How can a nanobody grip a surface where charged and oily side chains lie side by side? This site on an Ignicoccus CRM domain-containing protein mixes acidic and basic groups, which are costly to strip of water, with aliphatic side chains and a tyrosine. Every structure here is computed, and every effect comes from comparing modelled interfaces rather than from measurement.

Target: MKELRGRLSQMKPTVHIGKNGLSEAVLNEIKRQLRDKGYVKVKIEKSVIRILEYDRKDVAREVAERLGAELLDVRGRTFVLVDNKKGISLDALVPKKRKRR

Starting nanobody: QVQLQESGGGLVQAGGSLRLSCAVSGITVSKLIHYWYRQAPGKQRELVAIIKIKGSTSYADSAKGRFTISRDNTKNTVYLQMDNLKPEDTAVYYCNARRILGEYWGQGTQVTVSS

The two are predicted to dock like this:
């Protein structure tokens, strides 16, 4: 779990929640990535926190609850969901290649 | 389950005051953005006041200076203090609350202001 969180912290978010909230289109993309990959990394735009005053951890928990997904990690304005039943793609579990001498 | 229940409406003379309450269950009130709306017969529902999660507030022009939205975390309740009431304020008042995905409405409470 610790190594997995380290790997996921380096990954680029593929879904964004902006000031227009979490539209059906955004929610459907989160569902698609969970189905296809077993995980999704989501970024919460600054406006959600600053203008709407939502708490980043509460947003992450609410999305996880709605989708029946596990909330794996919350770091800064990003969070990672995993599919409870499908697990995480084997690519995400493979250690990163190290630079050889 | 999140539920909102309004109370405090009634009949009041012009120039008088009322305090509406919106009791919240199923979630801590400070995790929601709260709104008060009102709807007079034959008119569209209109926004009256907002209190955001960190406590900042905003008001419709018709409410500024007369109405105050507030929140009591101990009682898990949102209030609308309405002062200097006018017959034009006669309406059903609704408590509304929102999360990033969830939206919740109360049943409404009638406010009637006689001249």
């Amino acid at each position: 779990m610790k190594e997995l969180r380290g790997r996921l912290s380096q990954m680029k978010p593929t879904v964004h929640i902006g000031k227009n909230g979490l539209s059906e289109a955004v929610l459907n993309e989160i569902k698609r990535q969970l189905r296809d990959k077993g995980y999704v990394k989501v970024k919460i735009e600054k406006s959600v926190i600053r203008i709407l005053e939502y708490d980043r951890k509460d947003v992450a928990r609410e999305v996880a609850e709605r989708l029946g997904a596990e909330l794996l990690d919350v770091r800064g304005r990003t969070f990672v969901l995993v599919d409870n039943k499908k697990g995480i793609s084997l690519d995400a579990l493979v250690p990163k290649k190290r630079k050889r001498r | 389950q999140v539920q909102l229940q309004e109370s405090g409406g009634g009949l009041v003379q012009a120039g008088g005051s009322l305090r509406l309450s919106c009791a919240v269950s199923g979630i801590t009130v400070s995790k929601l953005i709260h709104y008060w709306y009102r709807q007079a017969p034959g008119k569209q529902r209109e926004l009256v006041a907002i209190i955001k999660i960190k406590g900042s507030t905003s008001y419709a022009d018709s409410a500024k200076g007369r109405f105050t939205i507030s929140r009591d975390n101990t009682k898990n309740t949102v209030y609308l203090q309405m002062d200097n009431l006018k017959p034009e304020d006669t309406a059903v008042y609704y408590c509304n609350a929102r999360r990033i995905l969830g939206e919740y409405w109360g049943q409404g409470t009638q406010v009637t202001v006689s001249s």

Numbering is sequential along each chain, not by an antibody scheme. All replacements are in the binder, and each mutant is made from and judged against the baseline, the best design so far.

In CDR2, G55 grazes target E53 and S56 hydrogen-bonds to it. Does G55D with S56G favour binding or disfavour it?

Prediction: Disfavours it. No reliable pose emerges, but losing a hydroxyl and adding an acid beside a glutamate could both hurt.

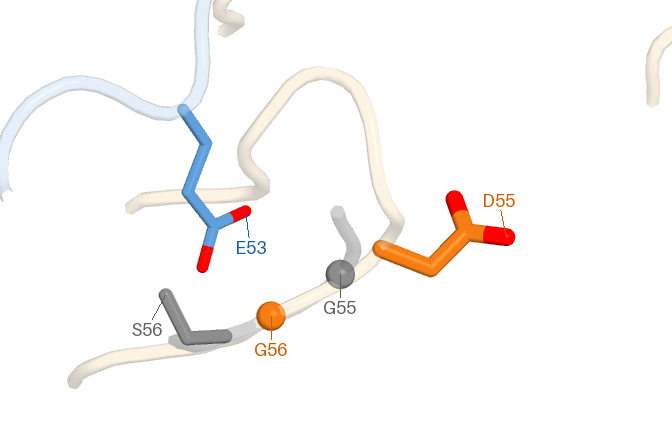
G55D and S56G near target E53, with old side chains gray, new ones orange and target residues blue. Throughout, dashed lines are the polar contacts of just the one model drawn; the text counts only contacts that most of the models share.

In CDR3, R99 bonds to target Y54 and salt-bridges E62, I100 rests against target Y54, V59 and E62, and L101 meets target L22, E62, V63 and R66. What's the binding verdict on R99N, I100T and L101P together?

Prediction: Very unfavourable, with much weaker binding. The pose is uncertain. Losing a charge, nonpolar surface and a backbone NH at once probably undermines the loop.

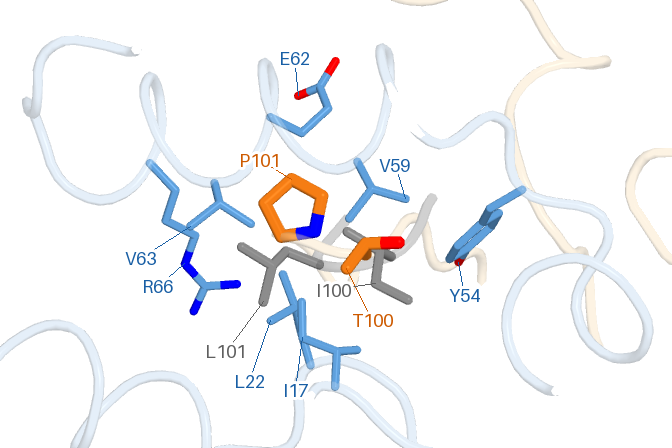
I100T and L101P among target L22, Y54, V59, E62 and R66.

The backbone of G102 in CDR3 hydrogen-bonds to target E62. Can the G102S mutant out-bind the baseline?

Prediction: No, it ties. Serine keeps that bond and adds another through its hydroxyl, perhaps only repaying the cost of shedding water.

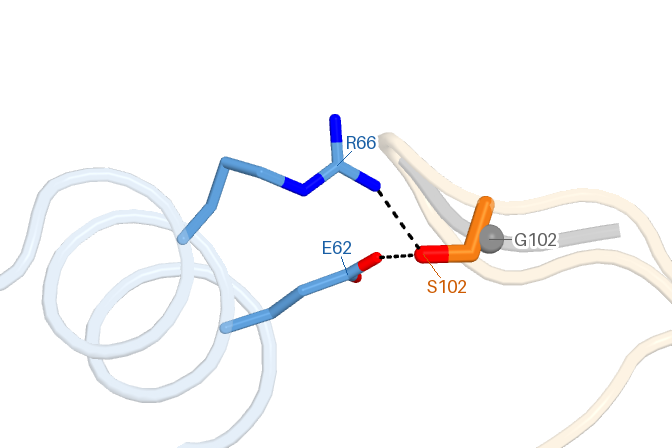
G102S beside target E62 and R66.

G55 lies near target E53, while I100 and G102 both bond to target E62. Is binding preserved, improved or reduced following G55N, I100L and G102R?

Prediction: Reduced. Without a dependable pose the cause is unclear, though larger residues may fit the two glycine positions poorly.

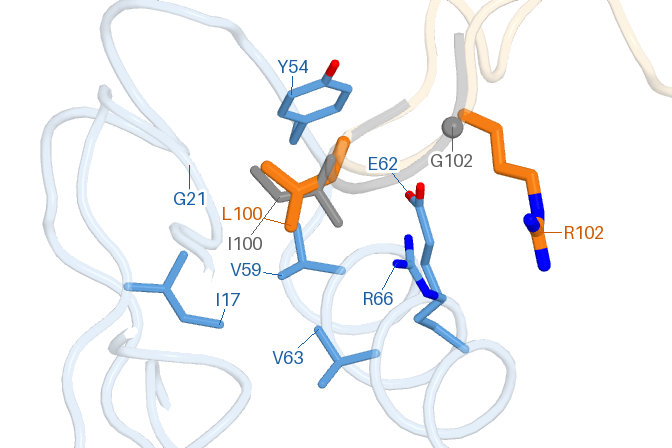
I100L and G102R near target Y54, V59, E62 and R66.

In CDR3, R98 skims target Y54, and L101 sits against target L22 and V63 while its backbone bonds to E62 and R66. Does R98K with L101I favour binding or disfavour it?

Prediction: Favours it, and this mutant becomes the baseline. The backbones of K98 and I53 gain bonds to target Y54 and E53, respectively. I101 keeps the packing but loses the bond to target R66. The loops may sit better, though neither replacement can be credited alone.

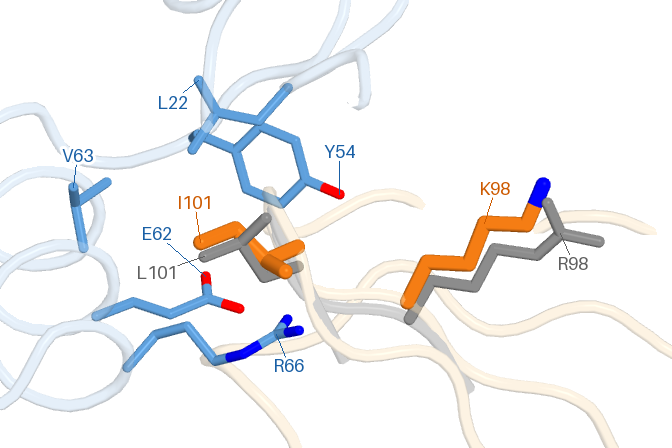
R98K and L101I with target L22, Y54, E62, V63 and R66.

K54 in CDR2 leans on target E53 and bonds to it through the backbone. What's the binding verdict on K54R?

Prediction: Indifferent, with no real change. Arginine adds a hydrogen bond to the backbone of target I49, which water may satisfy equally well.

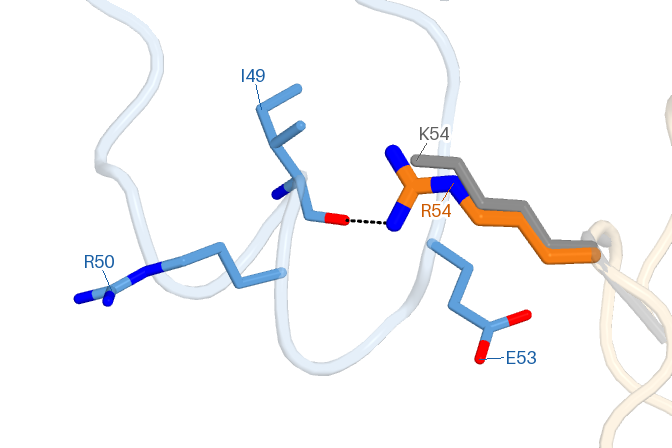
K54R near target I49, R50 and E53.

I33 in CDR1 covers target L52 and Y54, and R99 pairs with target E62. Can a mutant carrying I33T and R99N out-bind the baseline?

Prediction: No, it ties. T33 makes only glancing contact, the salt bridge disappears and I53 lets go of target E53. The I100 backbone switches its bond from target E62 to L22, which may partly compensate.

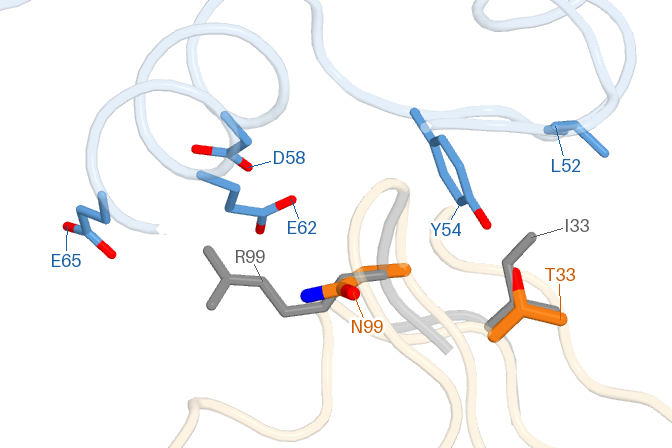
I33T and R99N with target L52, Y54, D58 and E62.

I33, I53 and I100, one from each CDR, all press on target Y54. Is binding preserved, improved or reduced following I33V, I53V and I100L?

Prediction: Reduced. V33 loses target L52, V53 loses its bond to target E53, and L100 leaves target Y54 and V59 while picking up L22. Looser packing around the tyrosine is a plausible cause.

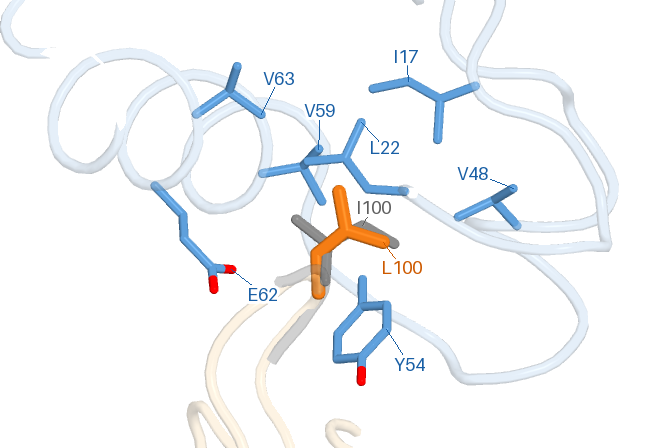
I100L among target I17, L22, Y54 and V59.

The backbones of I53, K98 and G102 bond to target E53, Y54 and E62, respectively. Does combining I53A, K98Y and G102V favour binding or disfavour it?

Prediction: Strongly disfavours it. The binder cannot be placed reliably, so lost packing in CDR2 and crowding in CDR3 remain guesses.

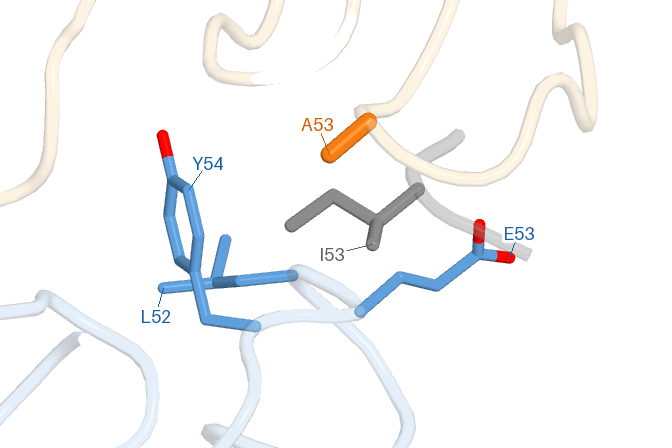
I53A beside target L52, E53 and Y54.

I53 touches target E53 and Y54, K54 touches target E53, and R99 salt-bridges target E62. What's the binding verdict on I53P, K54R and R99K?

Prediction: Highly favourable, with much stronger binding, and all three enter the baseline. P53 keeps the packing, R54 reaches the backbone of target I49, and G55 bonds to target E53. The salt bridge goes, as do the backbone bonds from binder positions 53 and 102. Proline may hold CDR2 in a useful shape, but only K54R has been tried alone, and it makes no difference by itself.

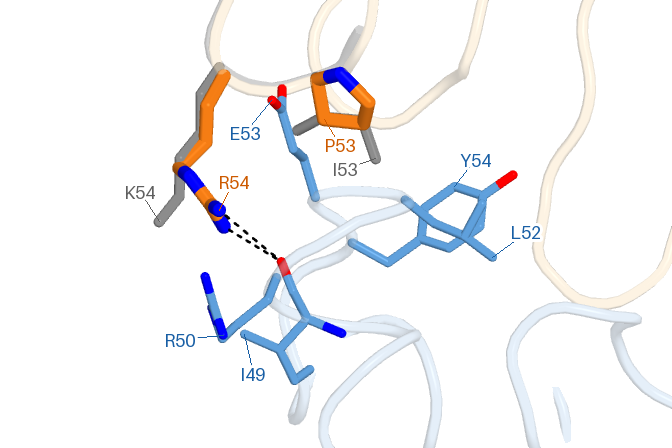
I53P and K54R with target I49, R50, E53 and Y54.

G102 now has no lasting contact with the target. Can the G102S mutant out-bind this baseline?

Prediction: Yes, it can, and it is carried forward. S102 bonds to target E62 through both backbone and hydroxyl, while I100 stops packing against that glutamate. Serine probably helps now because it restores an attachment that glycine still supplies in the starting design.

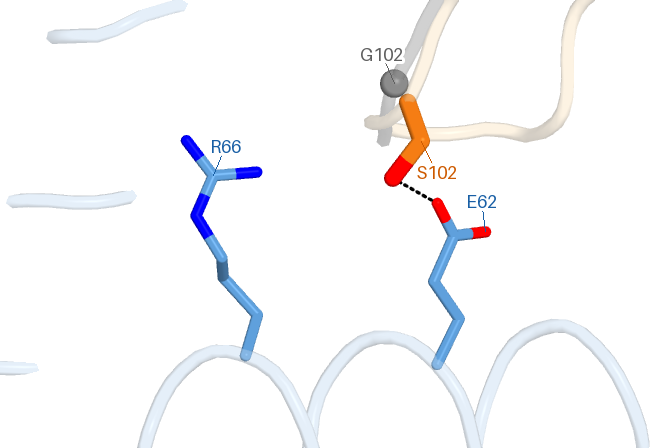
G102S next to target E62 and R66.

I100 nestles among target I17, G21, V48, Y54 and V59, its backbone bonded to E62. Is binding preserved, improved or reduced following I100P?

Prediction: Reduced. Proline touches only target Y54 and V59 and has no NH to offer E62. Both losses probably count.

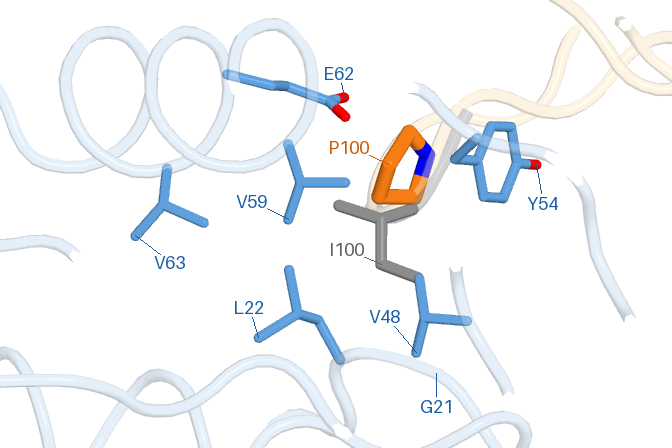
I100P among target G21, V48, Y54, V59 and E62.

K31 in CDR1 salt-bridges target D58 near the like-charged R61, and I100 fills its nonpolar pocket. Does K31H with I100P favour binding or disfavour it?

Prediction: Disfavours it. H31 trades the salt bridge for a hydrogen bond, and K99 gains a salt bridge to target E62. These changes apparently fail to offset proline's smaller footprint.

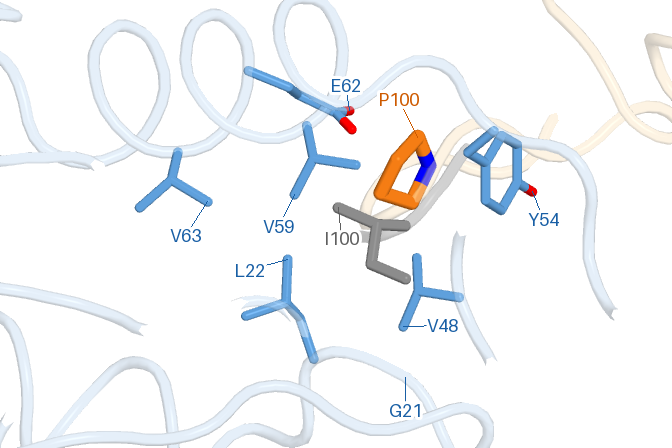
I100P with target V48, Y54, V59 and E62.

L32 in CDR1 brushes target Y54, S58 in CDR2 has no steady partner, and I100 occupies the pocket. What's the binding verdict on L32V, S58E and I100P?

Prediction: Indifferent, with no real change. V32 still only brushes the tyrosine, E58 finds no partner and P100 loses the same contacts as before. The contacts do not explain the tie.

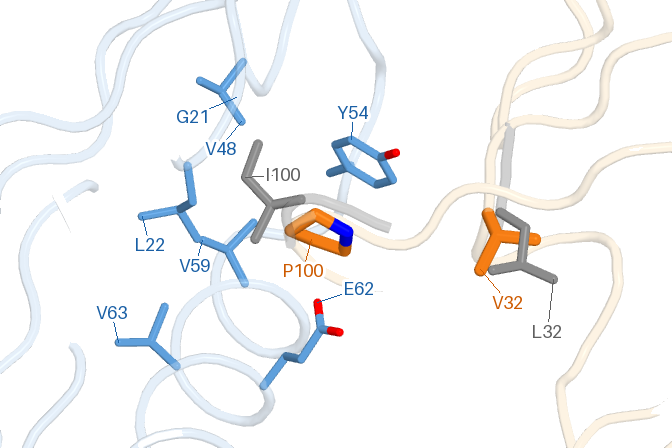
L32V and I100P with target V48, Y54 and V59.

L32 and I100 both border target Y54, one loosely and one closely. Can a mutant with just L32V and I100P out-bind the baseline?

Prediction: No, it ties, so S58E is unnecessary for that result. V32 gains nothing visible, and P100 again touches only target Y54 and V59. Comparison with I100P alone suggests that L32V compensates indirectly, perhaps through loop shape.

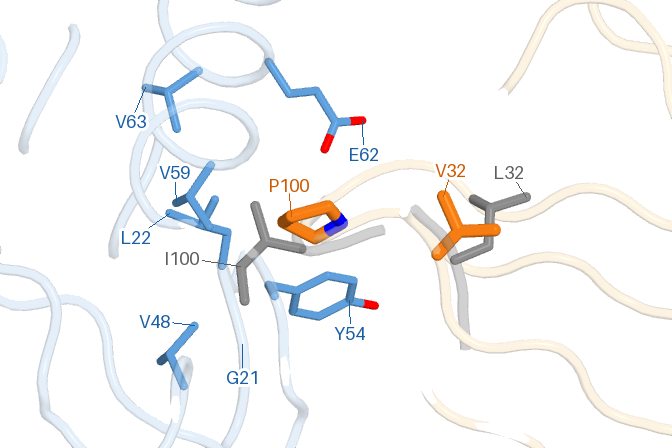
L32V and I100P near target Y54, V59 and E62.

H34 in CDR1 makes no consistent target contact. Is binding preserved, improved or reduced following H34N?

Prediction: Preserved. Asparagine makes none either, which probably explains the tolerance.

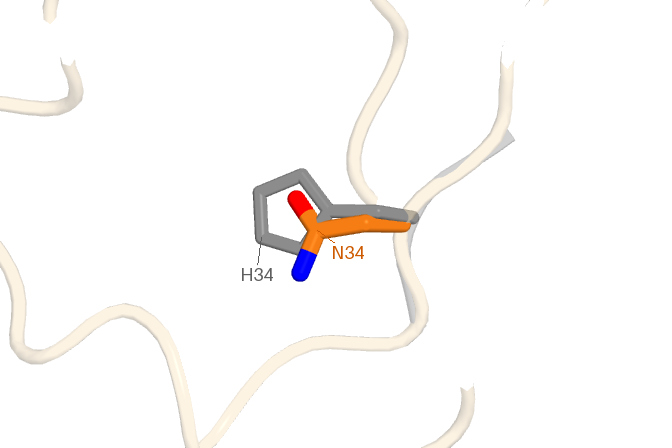
H34N, with no target residue close enough to draw.

L32 grazes target Y54, while K99 and I100 each engage target Y54 and E62. Does combining L32A, K99S and I100P favour binding or disfavour it?

Prediction: Neither, it seems. S99 hydrogen-bonds to target E62 and P100 lies against it, but I101 and S102 lose their bonds to it. A smaller residue at binder position 32 may again cushion the proline, though K99S could contribute.

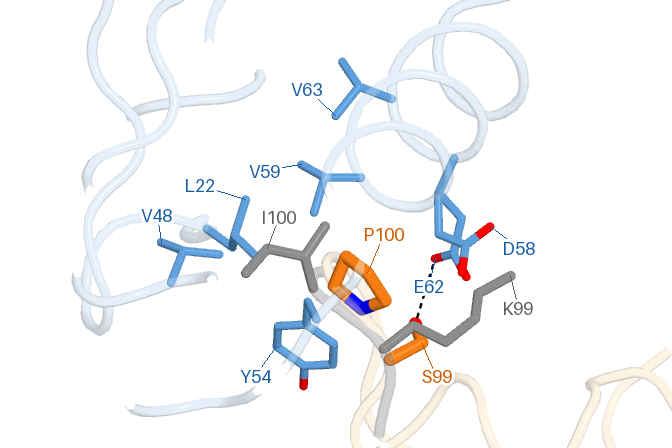
K99S and I100P with target Y54, D58, V59 and E62.

The best design carries I53P, K54R, R98K, R99K, L101I and G102S. Its interface is modelled with confidence, and it is predicted to bind far better than the start.

Final nanobody: QVQLQESGGGLVQAGGSLRLSCAVSGITVSKLIHYWYRQAPGKQRELVAIIKPRGSTSYADSAKGRFTISRDNTKNTVYLQMDNLKPEDTAVYYCNAKKIISEYWGQGTQVTVSS

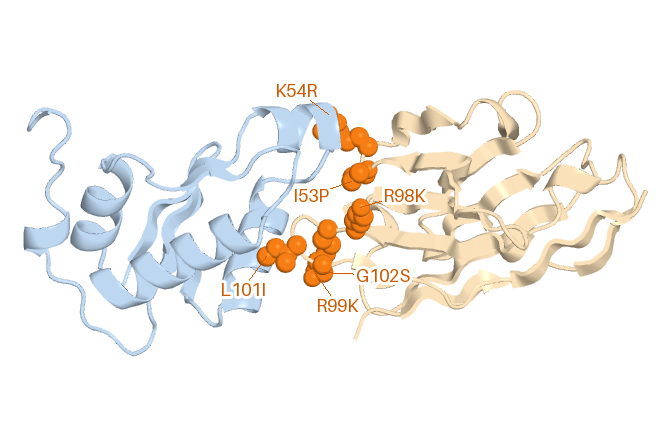
The whole final complex, with the target pale blue, the binder pale orange and side chains that differ from the start as orange spheres.

The predictions favour a nonpolar CDR3 tip edged with hydrogen bonds. Isoleucine at binder position 100 fills the pocket around target I17, V48, Y54 and V59, another at 101 covers target L22 and V63, and a small hydroxyl at 102 holds target E62. Lysines at binder positions 98 and 99 bond to target Y54 through their backbones, and a salt bridge from 99 appears dispensable.

In CDR2, the favoured arrangement around target E53 combines proline at 53, a long hydrogen-bond donor at 54, glycine at 55 and serine at 56. CDR1 keeps K31 against target D58 and I33 against target L52 and Y54.

The predictions discourage proline at binder position 100, which only breaks even in mutants that also shrink L32. On the less certain evidence of combined replacements, they also discourage an acid near target E53, thinner packing around target Y54, and bulky side chains at binder position 102.